# Fitting a nanobody to a NifU family protein

The site on this NifU family SUF system FeS assembly protein, from Lactobacillaceae, poses a mixed chemical problem. Hydrophobic side chains from helices and loops lie alongside an arginine and the free end of the chain. A binder has to cover the nonpolar surface while finding partners for the polar groups it takes away from water.

Target sequence: MVLDHAQHPHHKGEISQVTQKVTLHNPSCGDDIQVFICVAQNQISEISFEGQGCTISQASASMMTDVLQGNSVSQALSQCEAFFALTMGKAIAENQKEALGDAAVLGSLAEFPMRIKCATLAWHAAKMALEGTLK

Starting nanobody: QVQLVESGGRLVQTGGSLRLSCAASGDTSSIYEMGWFRQAPGKEREFVAAINLTSGNTYYADSVAGRFTISRDNAKNTVALQMNSLKPEDTAIYYCAALVLTEEQYFETYWGQGTQVTVSS

Backbone model:
Amino acid sequence: MVLDHAQHPHHKGEISQVTQKVTLHNPSCGDDIQVFICVAQNQISEISFEGQGCTISQASASMMTDVLQGNSVSQALSQCEAFFALTMGKAIAENQKEALGDAAVLGSLAEFPMRIKCATLAWHAAKMALEGTLK
Amino acid sequence: QVQLVESGGRLVQTGGSLRLSCAASGDTSSIYEMGWFRQAPGKEREFVAAINLTSGNTYYADSVAGRFTISRDNAKNTVALQMNSLKPEDTAIYYCAALVLTEEQYFETYWGQGTQVTVSS
């Protein structure tokens, strides 16, 4: 699952109709993630990512696109917050964990701080892009 | 399965130096990152330092940055923590930890038994 997402990422590539694009860089490990979203009728009609980085950051970006696609902007923002809480070792509701799908496996990184940064980079970029659609 | 064995903890004077070592055995090819954590009496275990075994990148808690150095020893599956300019606040049990990607495709942390470091004033 993690390795498959990293090696065979879901939704990698630019999209043709971009509502918001955010690029974030993790200077500690050199990860570079771009997230592209298209929002139509207050829903994410397309989401993708580009960039390069470690196995965890690439797998997390791929999982993030699967989780967020098709949701409303507000639902997607709530899912980002649930993911941040999970990776920091905080309790989240069981339905929130189920909604995170494959990404829930990354909750076991809480002891290693730099792995948390790698795991959350794409989700931070997605959150920023989604918040940009609300302005 | 991964087993971790720490060594090198002892009593040292303030300002002194100490080198801890951790040897990993078992299914070591699945280890993604290794690190050191510490727990002082009555406190929660805290992160100290880590090294990624693929990239060689190192990371440190702010409280030890510039004083501690994590490195990989000549043996592939051994990491060391060089601790310089030791302070009484560094007194703790130091645990070696390994972050492992399991066959079920999730991360799991394995812990050593710990080694006591005591820094006298």

Numbering runs sequentially along each chain, without an antibody scheme. All structures and changes in binding described here come from computation, not experiment.

At the start, the nanobody surrounds target Phe112 with Glu33, Phe37, Ala50, Ala97 and Leu99, and Glu33 also forms a salt bridge with target Arg115. CDR3 reaches the target's N-terminus. Each mutant is compared with the parent sequence, meaning the best design so far.

## Y59W

Y59W, in CDR2, is expected to leave affinity about the same. Tyr59 packs on target Met114 and hydrogen-bonds to Arg115. Tryptophan packs against both but gives up the bond, while the binder's Gln105 picks up contact with target Leu3. Extra packing may simply offset the lost polar interaction. The parent sequence stays.

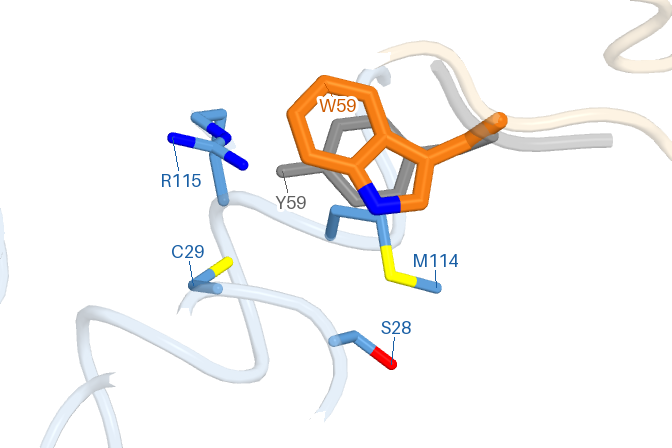
Y59W beside target Met114 and Arg115, with the old side chain gray, the new one orange and target residues blue. Dashes in these pictures mark polar contacts in a single prediction; the description keeps to bonds found in a majority of the models.

## G35T

This CDR1 substitution is expected to reduce affinity sharply. Gly35 only grazes target Phe112, and with threonine the complex can no longer be modelled reliably. The glycine probably leaves room for the target's ring, which a branched side chain would crowd. Gly35 is kept.

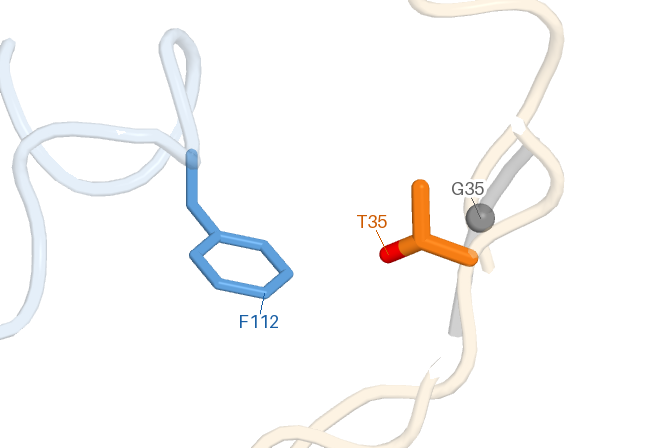
G35T and target Phe112.

## Q105T

Affinity is expected to be enhanced by Q105T, in CDR3. Gln105 hydrogen-bonds to the backbone of target Met1, Val2 and Leu3, whereas threonine keeps only the bond and packing with Met1. The neighbouring Glu104, however, now bonds to that whole stretch, backbone to backbone. The shorter side chain seems to let the main chains meet directly. This mutant becomes the parent sequence.

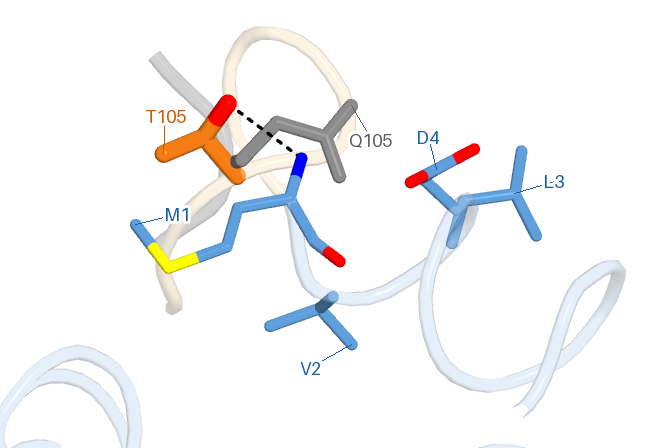
Q105T with target Met1, Val2, Leu3 and Asp4.

## Y32T, E33M, L101P and T109R

Together, these substitutions are expected to reduce affinity greatly, and they are dropped. In the parent sequence, Tyr32 lies on target Ile56 and Arg115, Glu33 pairs with Arg115, Leu101 rests on Val2, and Thr109 brushes the target near Phe112. The mutant has no dependable pose. Losing a ring and a complementary charge could each hurt, as could a proline in CDR3, but their effects cannot be separated.

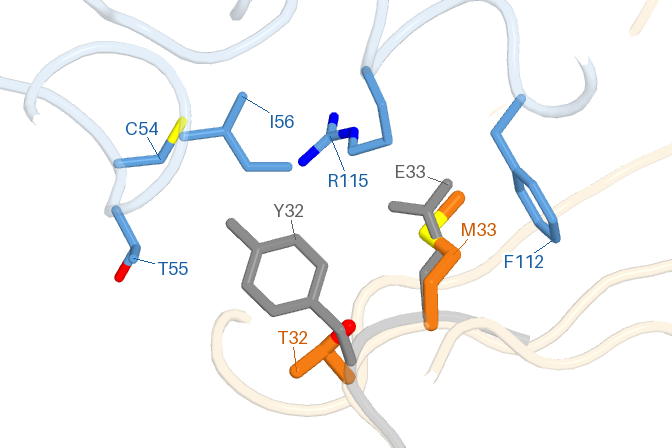
E33M and Y32T, laid onto the earlier design's pose, with target Ile56, Phe112 and Arg115.

## T105W

A large reduction in affinity is expected for T105W. Thr105 packs on target Met1 and bonds to its backbone, but the tryptophan mutant has no well-defined placement. The bulky indole may obstruct the close approach of CDR3 to the N-terminus. Threonine remains.

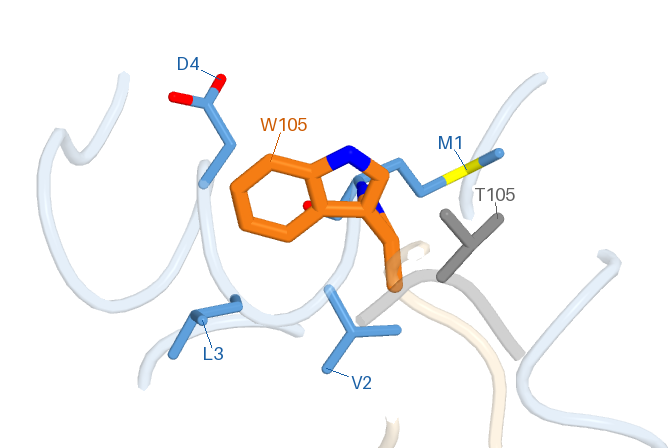
T105W beside target Met1, Val2 and Leu3.

## N57R and Y59W

This CDR2 pair is expected to reduce affinity and is not retained. Asn57 has no stable target contact to lose, and Tyr59 packs on target Met114. The mutant's pose is too uncertain to show what either larger side chain does, so the contacts offer no explanation.

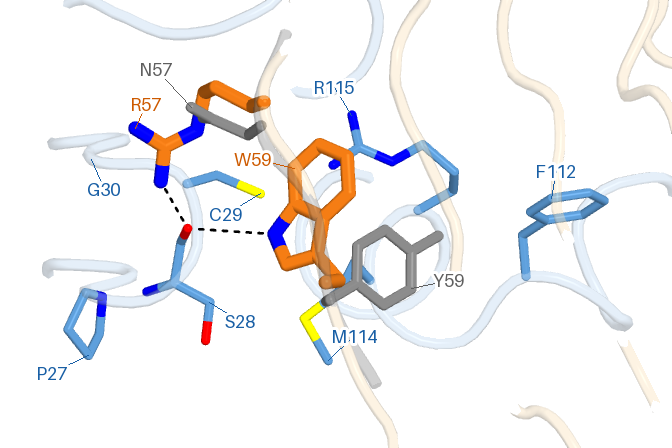
N57R and Y59W with target Ser28, Cys29, Met114 and Arg115.

## E33D and N57R

Combining E33D with N57R is expected to enhance affinity. Asp33 preserves the salt bridge to target Arg115 and the contact with Phe112, and now touches Met114. Arg57 reaches a loop that asparagine did not engage, bonding to the backbone of target Ser28 and packing on Cys29.

Elsewhere on the binder, Phe47 and Ala50 gain contact with Met114 and Tyr59 with Ser28, while Leu99 leaves Arg115. The shorter acid may draw the surfaces together as the arginine extends the interface. Both substitutions enter the parent sequence.

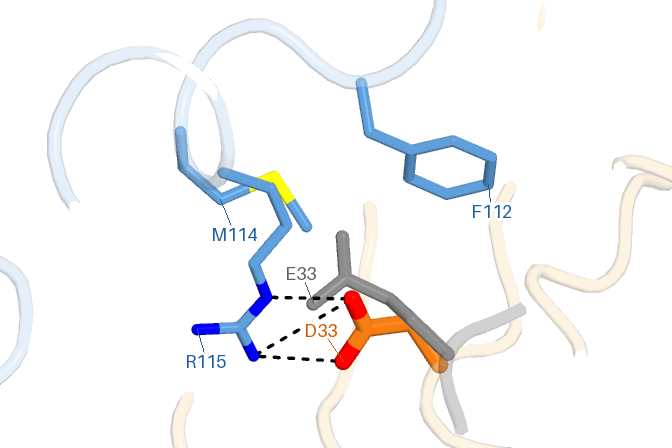
E33D with target Phe112, Met114 and Arg115.

## T54S and E104G

With T54S and E104G, affinity is expected to be enhanced. Position 54, in CDR2, has no lasting target contact before or after. Gly104 keeps the main-chain bonds to target Met1, Val2 and Leu3, although the glutamate's packing on Leu3 disappears, as does the bond from Thr105 to Met1. The pairing evidently needs no side chain at 104, but the contacts do not explain the gain. Both substitutions are carried forward.

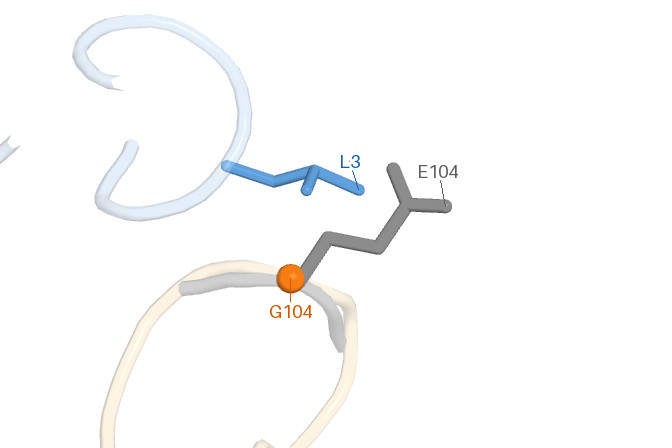
E104G beside target Leu3.

## G104R and T105G

These adjacent substitutions are expected to reduce affinity severely. Arg104 loses the backbone pairing with target Met1 through Leu3, and Gly105 only skims the Met1 that threonine packed against. Either the arginine or the glycine's flexibility could unseat the loop. The parent sequence is unchanged.

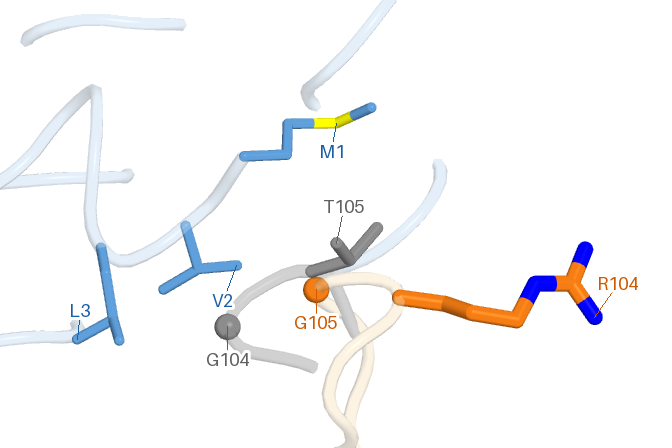
G104R and T105G with target Met1, Val2 and Leu3.

## L99F

L99F, in CDR3, is expected to bring a steep reduction in affinity. Leu99 sits against target Leu109 and Phe112, and phenylalanine leaves the complex without a convincing pose. Both residues are hydrophobic, so shape is the likely problem: a rigid ring may not fit the leucine's space. Leu99 stays.

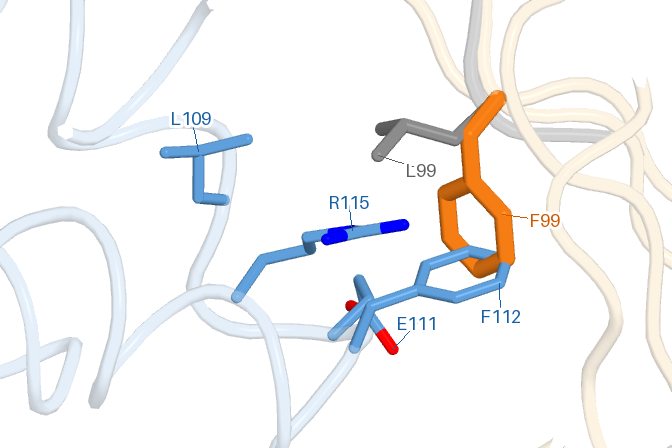
L99F, laid onto the earlier design's pose, with target Leu109 and Phe112.

## R57N and G104E

Restoring the starting residues at these positions is expected to reduce affinity. Asn57 gives up the arginine's contacts with target Ser28 and Cys29. Glu104 maintains the backbone pairing and regains packing on target Leu3. The loss in CDR2 is the more visible cause, although the pair does not isolate it. Arg57 and Gly104 are kept.

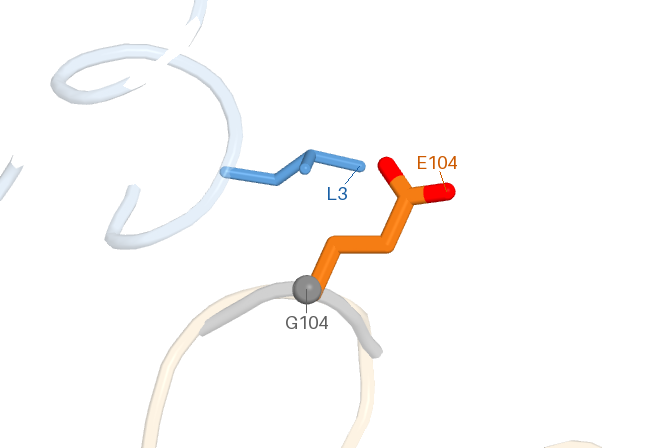
G104E beside target Leu3.

## Y32D and T105V

This mutant is expected to have much reduced affinity and is set aside. Asp32 forms a salt bridge with target Arg115 but forfeits the tyrosine's packing on Thr55, Ile56 and Arg115. Val105 packs on target Met1 as threonine does, though it lacks the hydroxyl. Plausibly, another acid for Arg115 is poor compensation for uncovering nonpolar surface, but valine may contribute too.

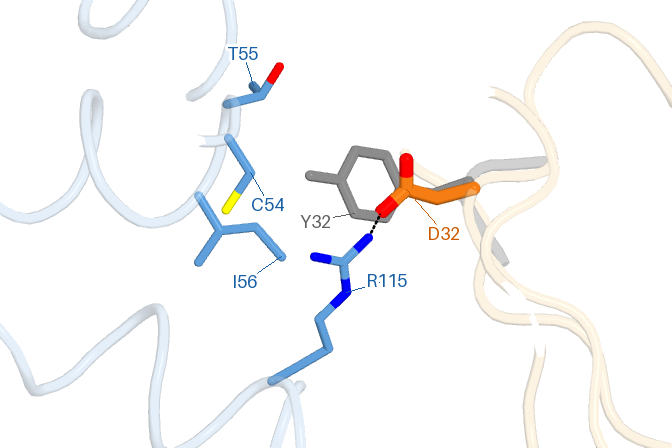
Y32D with target Thr55, Ile56 and Arg115.

## Y59Q and L101F

For Y59Q with L101F, a marked reduction in affinity is expected. Gln59 still packs on target Met114 and adds a bond to its backbone, but loses Cys29. Phe101 contacts target Val2, as leucine did. The binder's Phe47 and Ala50 also come off Met114, and Tyr32 off target Thr55, suggesting a wider loosening that the new bond cannot repay. Neither substitution is kept.

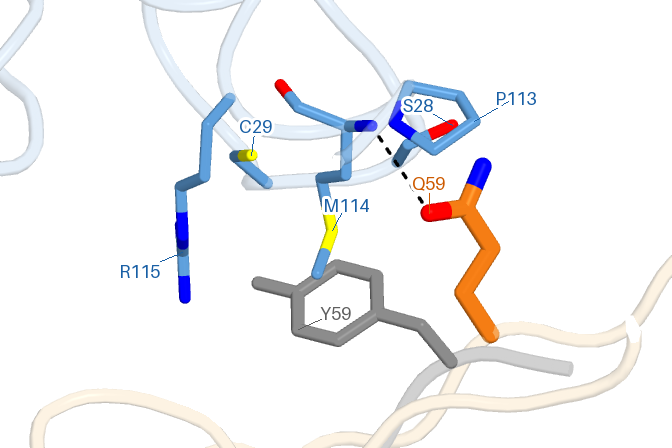
Y59Q with target Cys29, Met114 and Arg115.

## M34V, Y59W, E103R and E108R

This set is expected to enhance affinity and becomes the parent sequence. Trp59 retains the tyrosine's packing on target Cys29 and Met114, adds Arg115, and hydrogen-bonds to both the backbone and side chain of Ser28. The binder's Thr105 gains a main-chain bond with target Val2.

The other substituted positions had no stable contacts. Now Val34 lightly touches target Phe112, Arg108 grazes target Ser108, and Arg103 remains unengaged. Tryptophan makes the most visible change, yet it brought no gain alone or with N57R. It may depend on the surrounding substitutions, or the benefit may come from Val34 or the charge reversals.

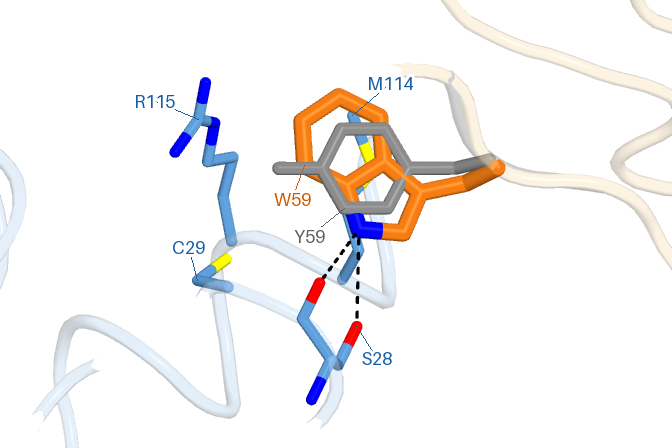
Y59W with target Ser28, Cys29, Met114 and Arg115.

## Y32F, V34W, N52L and F107L

These substitutions are expected to reduce affinity substantially and are not adopted. Phe32 preserves the tyrosine's contacts, Trp34 loses the light touch on target Phe112, and Leu52 packs on Met114 and Arg115, where asparagine hardly reached. Leu107 keeps its backbone bond to target Ser108 and its packing on Leu109, but loses Val2 and Ile56.

The binder's Asp33 gains packing on Arg115 and Thr105 gains contacts with Met1. However, Asp33 and Ala50 leave Met114, and Trp59 loses its bond to the Ser28 backbone. Removing the ring at 107 is a plausible cause, though not an isolated one.

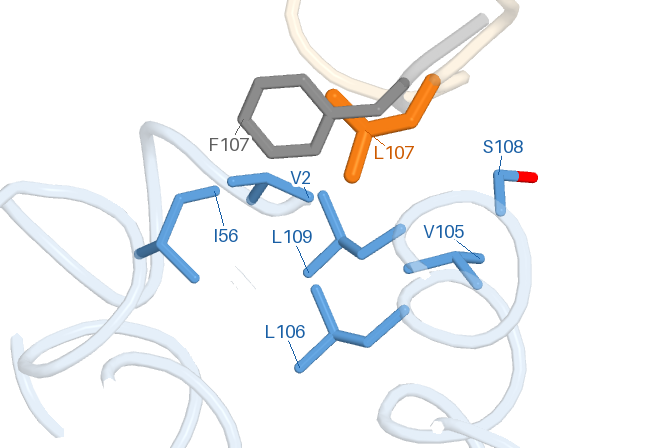
F107L with target Val2, Ile56, Ser108 and Leu109.

## What the target asks of a binder

The best design carries E33D, M34V, T54S, N57R, Y59W, E103R, E104G, Q105T and E108R. Its interface is confidently modelled, and its predicted affinity is much higher than at the start.

Final nanobody: QVQLVESGGRLVQTGGSLRLSCAASGDTSSIYDVGWFRQAPGKEREFVAAINLSSGRTWYADSVAGRFTISRDNAKNTVALQMNSLKPEDTAIYYCAALVLTRGTYFRTYWGQGTQVTVSS

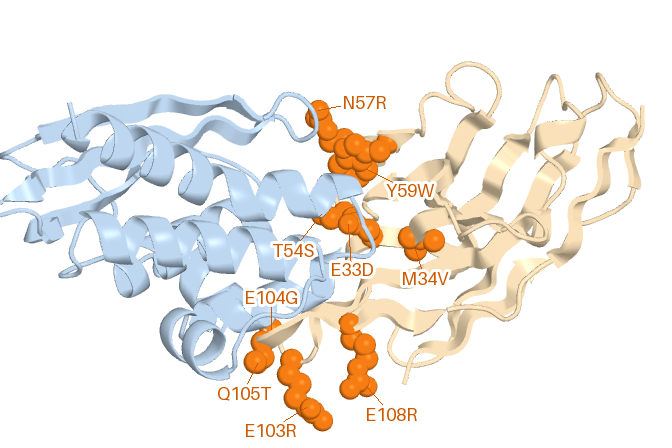
The final complex, with the target pale blue, the binder pale orange and side chains that differ from the start as orange spheres.

The predictions favor a snug hydrophobic seat for target Phe112, lined by the binder's Phe37, Ala97 and Leu99, with glycine at 35. Beside it, they favor an acid at 33 to pair with target Arg115, and Phe47 and Ala50 against Met114. Although tested only in combinations, aromatic rings appear to suit 32 and 107, which cover target Ile56, and 59, which spans Cys29 and Met114. Arginine at 57 extends the interface to the backbone of target Pro27 and Ser28.

At the target's N-terminus, the preferred arrangement is backbone pairing through Gly104 and a compact Thr105, with Leu101 resting on target Val2. The clearest things to avoid are added bulk at 35, 99 and 105, each of which is expected to reduce affinity sharply on its own. Mutants that trade aromatic packing for a new salt bridge or hydrogen bond also fare poorly in the predictions.